User: Which surface of the target does the binder cover, and what are we starting from?

Model: The site is a patch of strands, loops and a short helical stretch in the C-terminal half of a DNA-binding protein from Arcobacteraceae. All structures and all gains, losses and ties here are computed, not measured.

User: The target sequence is: MSLVDISSINLIPKLVDEIKSLKSEVLELKQQLKPNYDLSKRAGVMKYLNISDSTVAKYIKEGTFKQGYHYYRELKGSKSIIRFVSGAIEEFKNQRMRK

The starting nanobody, numbered sequentially rather than by an antibody scheme, is: QVQLQESGGGLVQAGGSLRLSCAASGTISSIAYMGWYRQAPGKERELVAGINSAGNAIYADSVKSRFTISRDNAKNTVYLQMNSLKPEDTAVYYCAAILSSDLDRFYWGQGTQVTVSS

Folding the sequences together gives this model.
């Protein structure tokens, strides 16, 4: 014989508390995420990768950053500017971190 | 979600011409960049030509003066006019795009084969 759900009823408040605790932990972890930099722009890439402007220029010149993968060029007015592709920049950082 | 569909590839004799088209469809915001890339067997994918939303184009040196990229912003379509084709232009040609609202990746088409016979 059992009062089939009496012990289960006692567990409901405990499960609710655990769900609240887990939700709080998830929110805490989300708040620990660093601010996103604008990785479409050179300055954002510099901050995200913690590299100098001259290092960005070097990576472009030597082909470490490839046109059509890490960046593309466009004209804005009469000036050629470089736009970075955020997913490729993130991939680049992650590959360096795997060492 | 964006889909790119290439068309216009095929077999052509050296010295001939082809015009490739690439239409973007799906949930499209504005497109910041469209371009053509190609990959021959055993080689890496390489830039052929790119064009921004204002219509300003860049070209690989190997195709300058022979190829012309253009785009129709109202149709979200990019074109590649290929003249004076050479056997070394034989490759799968891929369309690529960067959305203004989603700068984190290139979107790619499935490719169209271009074969130039001598």
């Amino acid at each position: 014989m059992s009062l089939v759900d009496i012990s289960s009823i006692n567990l409901i408040p405990k499960l609710v508390d655990e769900i609240k605790s887990l939700k709080s932990e998830v929110l805490e972890l989300k708040q620990q995420l660093k601010p996103n930099y604008d990785l479409s722009k050179r300055a954002g890439v510099m901050k995200y990768l913690n590299i100098s402007d001259s290092t960005v220029a070097k990576y472009i010149k030597e082909g470490t950053f490839k046109q059509g993968y890490h960046y593309y060029r466009e004209l804005k007015g009469s000036k050629s500017i470089i736009r970075f592709v955020s997913g490729a920049i993130e991939e680049f950082k992650n590959q360096r971190m795997r060492k | 979600q964006v889909q790119l569909q290439e068309s216009g590839g095929g077999l052509v004799q050296a010295g001939g011409s082809l015009r490739l088209s690439c239409a973007a469809s799906g949930t499209i915001s504005s497109i910041a960049y469209m371009g053509w890339y190609r990959q021959a067997p055993g080689k890496e994918r390489e830039l052929v030509a790119g064009i921004n939303s204002a219509g300003n184009a860049i070209y690989a040196d190997s195709v300058k003066s022979r190829f012309t990229i253009s785009r129709d912003n109202a149709k979200n379509t990019v074109y590649l006019q290929m003249n004076s084709l050479k056997p070394e232009d034989t490759a799968v040609y891929y369309c690529a795009a960067i959305l203004s609202s989603d700068l984190d990746r290139f979107y790619w088409g499935q490719g169209t084969q271009v074969t130039v016979s001598s």

Taking the best design so far as the template, assess whether Y33W in CDR1 damages binding.

Model: The starting design has no reliable pose, so its Y33 has no known partner. Predicted binding does suffer. The larger ring leaves the pose unresolved, so contacts can't explain the loss.

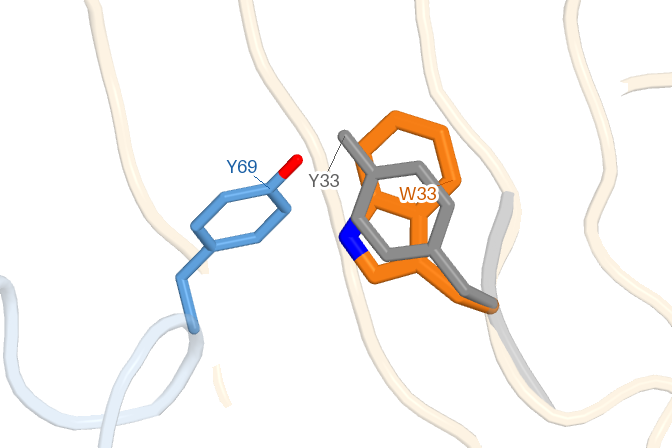
Y33W near target Y69, with the old binder laid onto the new pose, the old side chain gray, the new one orange and target residues blue. Here and below, any dashes link polar atoms that lie close in one sampled model; a bond that most other predictions lack is treated as absent in the text.

User: I'm tempted to drop Y33V, at the same position. Would I miss a better binder?

Model: No, predicted binding declines. A small, branched side chain settles the nanobody no better than tryptophan does.

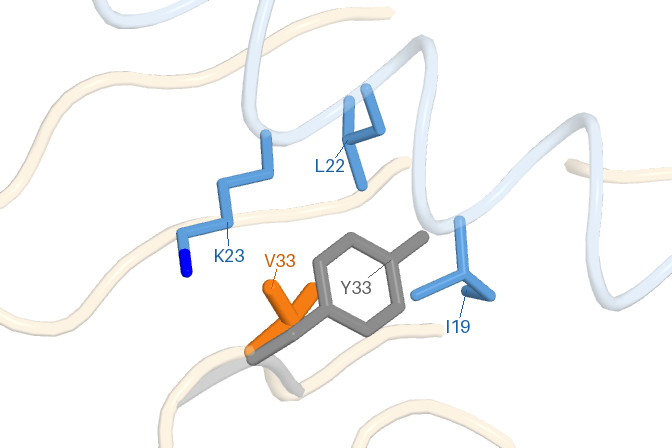
Y33V with target I19, L22 and K23, the old binder laid onto the new pose.

User: Would F106S in CDR3 help or hurt?

Model: Binder F106 has no assignable contacts either, and the mutation is predicted to hurt. Serine gives up a large hydrophobic surface, but without a trustworthy pose that explanation is a guess.

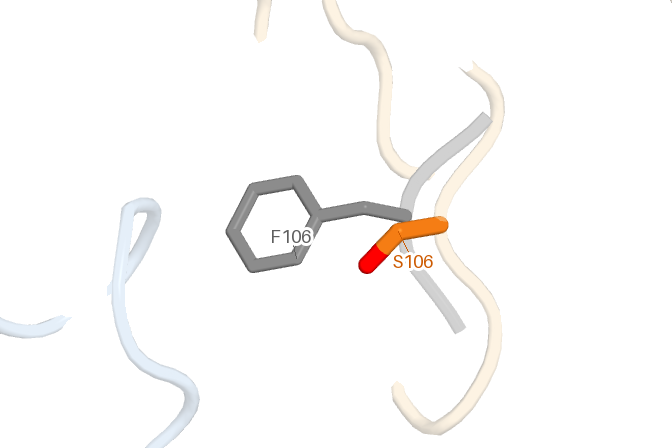
F106S, the old binder laid onto the new pose, with no target residue near enough to draw.

User: Will the target be bound less tightly after N52L/D104S/F106I?

Model: These CDR2 and CDR3 positions also lack defined partners. Yes, less tightly in the model. The pose stays uncertain, and no single mutation can be blamed.

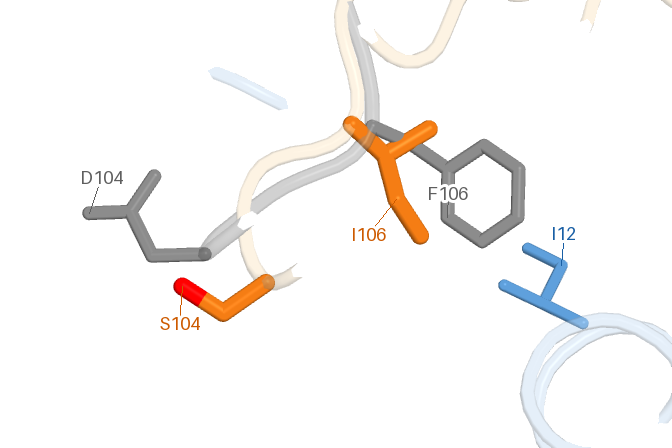
F106I and D104S with target I12, the old binder laid onto the new pose.

User: Is A32L/I98T/L103I expected to keep, gain or lose binding?

Model: The old residues, in CDR1 and CDR3, have no established contacts. Binding is likely to stay about the same. There is still no dependable pose, so the starting design remains the template.

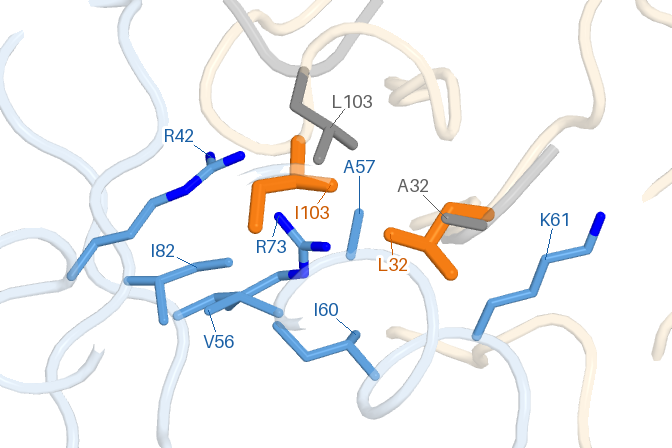
L103I and A32L near target R42, I60, R73 and I82, the old binder laid onto the new pose.

User: Assess whether A57T/I98V/R105Y damages binding.

Model: Binder A57 in CDR2 and I98 and R105 in CDR3 have no known partners. Predicted binding improves greatly, and this becomes the template. A defined pose appears: V98 rests against target Y72 and V85, Y105 covers target G87, and T57 grazes target L75. Glycine leaves backbone exposed, which may suit a flat ring better than a flexible, charged arginine. The three mutations arrive together, so none yet earns the credit alone.

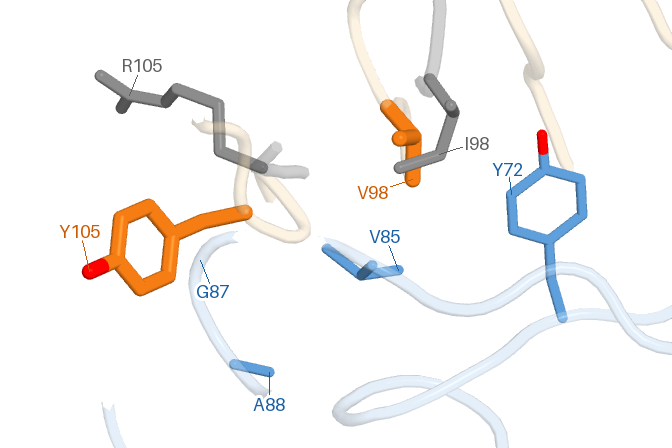
I98V and R105Y with target Y72, V85, G87 and A88.

User: I'm tempted to drop N56Y in CDR2. Would I miss a better binder?

Model: Binder N56 hydrogen-bonds to the backbone of target L75. Drop it; predicted binding falls sharply. The pose becomes unreliable, perhaps because tyrosine is too bulky to sit where the short amide meets the strand.

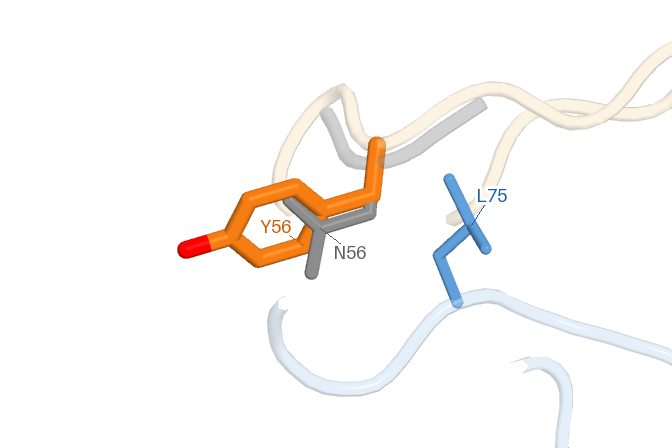
N56Y beside target L75.

User: Would I58V/L103F/D104E help or hurt?

Model: Binder I58 in CDR2 lies along target R73, E74 and L75. In CDR3, L103 touches target G87 and E90, while the backbone of D104 hydrogen-bonds to target S86 and G87. The combination is predicted to hurt badly. V58 reaches only R73 and F103 only E90, whereas E104 keeps the backbone bonds. The lost packing is a plausible cause.

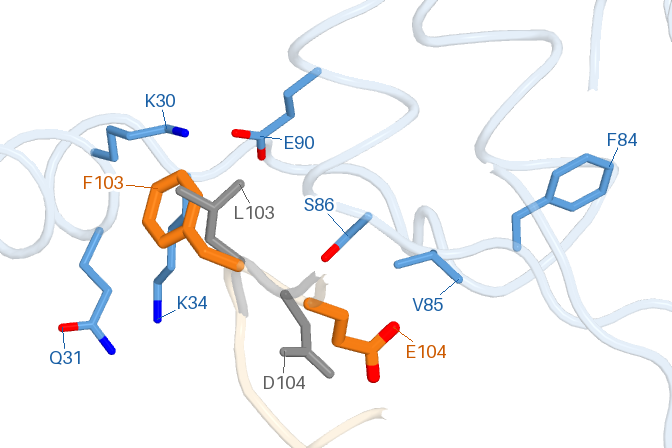
D104E and L103F near target F84, V85, S86 and E90, the old binder laid onto the new pose.

User: Will the target be bound less tightly after Y33H?

Model: Binder Y33 now sits against target Y72. No, the prediction is tighter binding, and H33 joins the template. Histidine keeps the Y72 contact, although binder Y37 loses its contact with target G68. A smaller ring may fit more comfortably, but the contacts don't explain the gain. Tryptophan and valine were tried only before there was a pose, so they make poor comparisons.

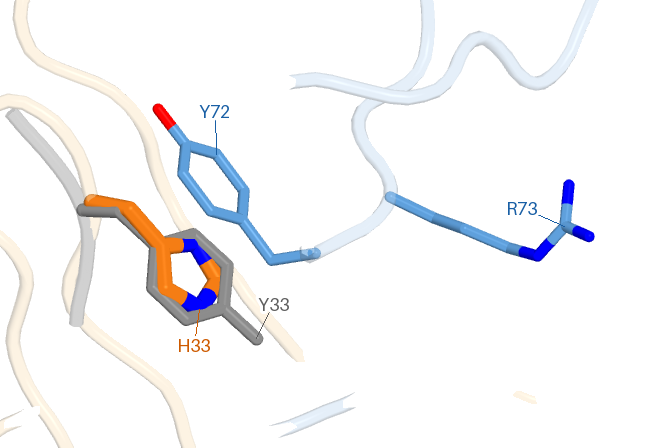
Y33H with target Y72 and R73.

User: Is I58F/D104G/Y105R expected to keep, gain or lose binding?

Model: Binder I58 touches target R73 and E74, D104 makes backbone bonds to target S86 and G87, and Y105 covers that G87. It is likely to lose a great deal, with no credible pose left. Phenylalanine could crowd the strand, glycine could loosen CDR3, and arginine removes the ring, but this variant can't separate those effects.

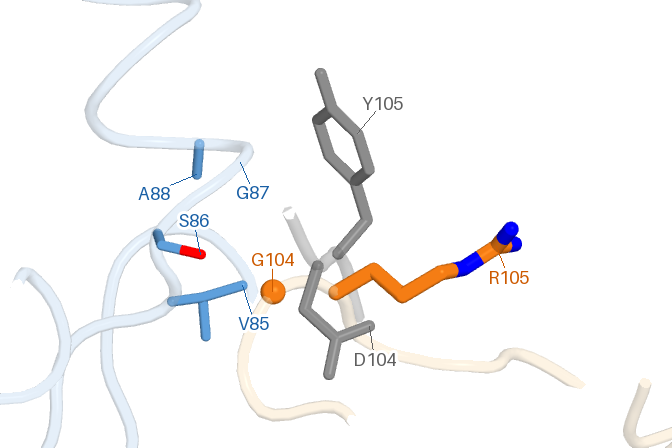
D104G and Y105R with target V85, S86, G87 and A88.

User: Assess whether H33Y/I58R/F106I damages binding.

Model: Binder H33 meets target Y72, I58 meets target R73 and E74, and F106 nestles among target G68, Y69, Y72 and V85. Predicted binding suffers severely, and the pose is no longer dependable. An earlier template holds its pose with Y33, so suspicion falls on the other two. R58 would bring a positive charge near target R73, and I106 may underfill the aromatic patch.

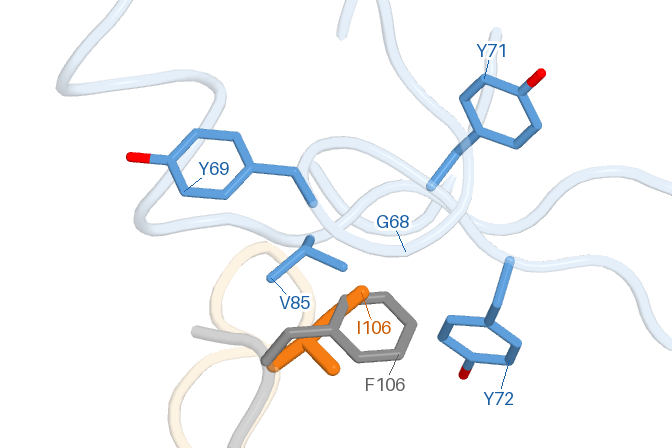
F106I with target G68, Y69, Y71, Y72 and V85, the variant laid onto the earlier design's pose.

User: I'm tempted to drop L103Y. Would I miss a better binder?

Model: Binder L103 lies against target S86, G87 and E90. No, predicted binding declines. Tyrosine keeps only the E90 contact, as phenylalanine does in the earlier combination. A rigid ring seems to fit this helical spot less closely than leucine.

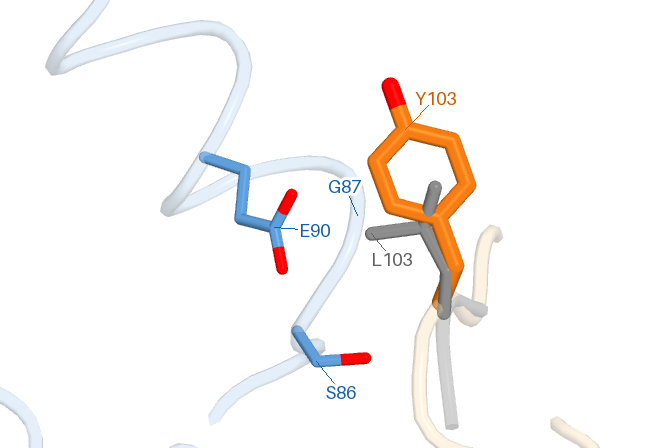
L103Y with target S86, G87 and E90.

User: Would D104E alone help or hurt?

Model: Binder D104 bonds through its backbone to target S86 and G87. The mutation is predicted to help, and E104 enters the template. The same bonds remain and the charge is unchanged, so the contacts offer no reason for the gain. It does suggest that the loss with I58V/L103F/D104E comes from the other mutations.

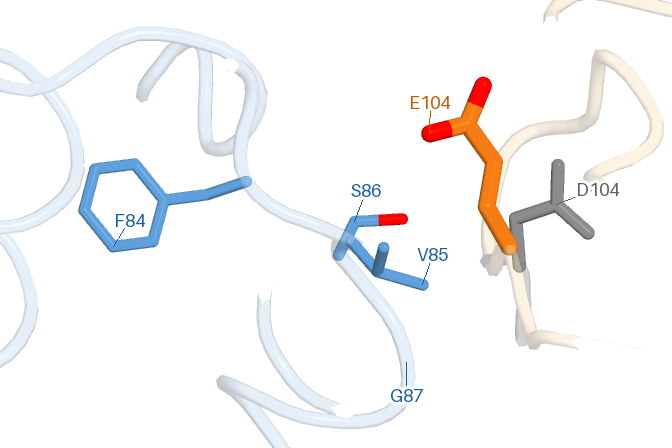
D104E with target F84, V85, S86 and G87.

User: Will the target be bound less tightly after L103V?

Model: In this template, binder L103 contacts target G87 and E90. No, about equally tightly in the model, and the template keeps leucine. Valine only brushes target S86, G87 and E90. The position seems to tolerate a smaller aliphatic side chain better than an aromatic one.

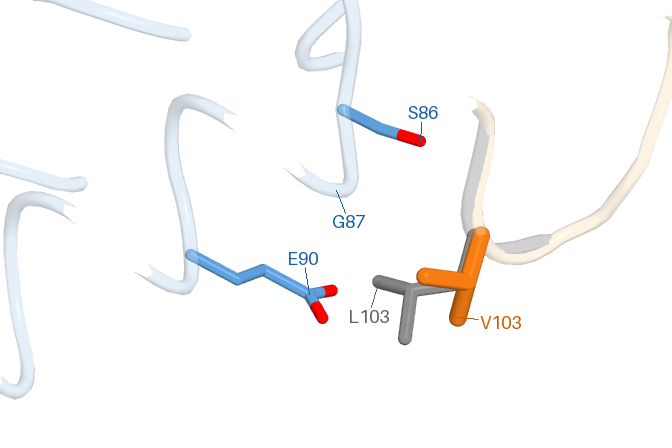
L103V with target S86, G87 and E90.

User: Is N52Y/D102N/E104S expected to keep, gain or lose binding?

Model: Binder N52 hydrogen-bonds to target E74, the D102 backbone to target S86, and the E104 backbone to target S86 and G87. It is likely to lose binding, despite many new contacts.

Y52 lies along target Y72, R73 and E74 and bonds to the R73 backbone. N102 touches target Q31 and P35 and bonds to the backbone of target Q31 and L33. The CDR3 backbone bonds survive, S104 adds bonds to S86, and binder N56 gains bonds to target E74 and L75. However, binder I58 loses target R73 and E74. That lost packing, or the removal of two negative charges, may outweigh the additions.

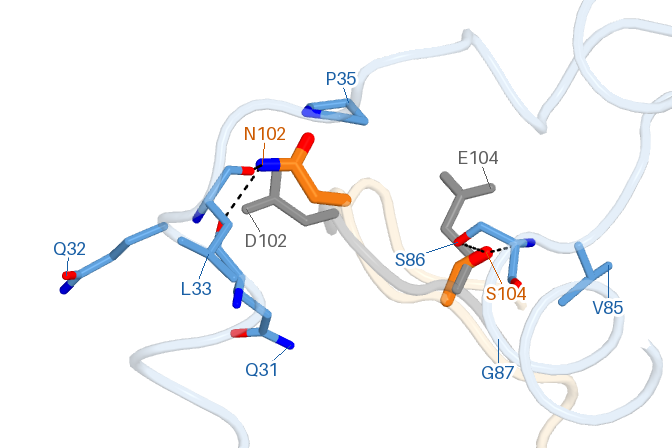
D102N and E104S with target Q31, L33, P35, S86 and G87, the old binder laid onto the new pose.

User: Assess whether H33Y/E104D/Y105R damages binding.

Model: Binder H33 touches target Y72, the E104 backbone bonds to target S86 and G87, and Y105 covers that G87. Predicted binding suffers greatly, and no reliable pose remains. The first two mutations simply restore the A57T/I98V/R105Y template, which has a defined pose. Only arginine at 105 distinguishes this variant from that one, pointing to the tyrosine as an anchor.

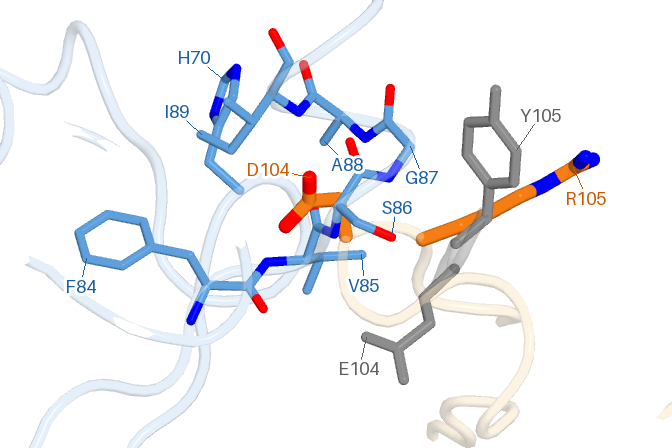
E104D and Y105R near target V85, S86, G87 and A88, the variant laid onto the earlier design's pose.

User: I'm tempted to drop A32V/H33Y/L103V. Would I miss a better binder?

Model: Binder A32 grazes target Y72, H33 rests on it, and L103 meets target G87 and E90. No, predicted binding drops steeply and the pose becomes uncertain. L103V alone is neutral and Y33 can support a pose, so valine at 32 may crowd Y72, though the combination itself could be responsible.

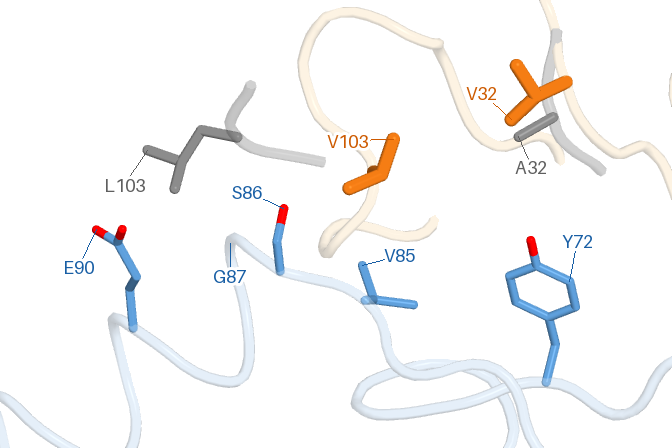
L103V and A32V with target Y72, V85, S86, G87 and E90, the variant laid onto the earlier design's pose.

User: Would Y105G help or hurt?

Model: Binder Y105 lies over target G87. The mutation is predicted to hurt badly, leaving no trustworthy pose. Glycine removes the ring and may loosen the loop beside its backbone bonds. Since arginine also fares poorly, side-chain size alone seems insufficient.

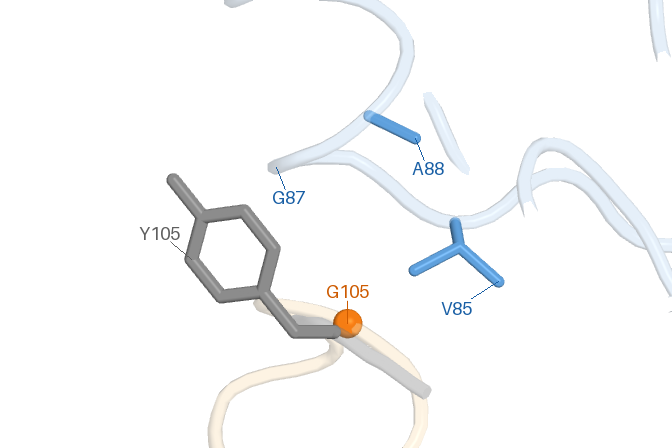
Y105G with target V85, G87 and A88.

User: Which design comes out best overall?

Model: The template carrying Y33H/A57T/I98V/D104E/R105Y. It has a confidently modelled interface and is predicted to bind far better than the start.

Its sequence is: QVQLQESGGGLVQAGGSLRLSCAASGTISSIAHMGWYRQAPGKERELVAGINSAGNTIYADSVKSRFTISRDNAKNTVYLQMNSLKPEDTAVYYCAAVLSSDLEYFYWGQGTQVTVSS

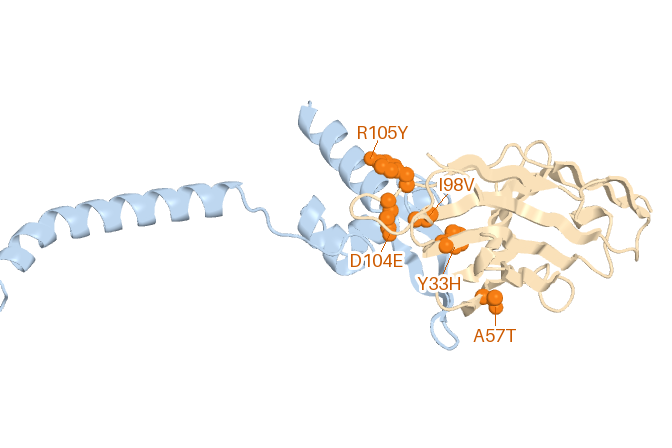
The whole final complex, with the target pale blue, the binder pale orange and side chains that differ from the start as orange spheres.

User: What does this target want from a binder?

Model: The predictions favor a CDR3 that lies across target S86 and G87, held by backbone bonds from binder positions 102 and 104, with tyrosine at 105 covering G87. They prefer glutamate to aspartate at 104, and leucine or valine to a ring at 103.

Target Y72 is the other center, met by histidine at binder 33, valine at 98 and phenylalanine at 106. That phenylalanine also touches target G68, Y69 and V85, and framework W108 touches G68 and bonds to its backbone. In CDR2, the favored design keeps N52 bonded to target E74 and I58 along target R73 to L75.

The clearest things to avoid in the models are arginine or glycine at binder 105 and tyrosine at 56 or 103. Replacing I58 or enlarging A32 also looks risky, though that evidence comes only from combined mutations. Extra hydrogen bonds alone do not guarantee better predicted binding.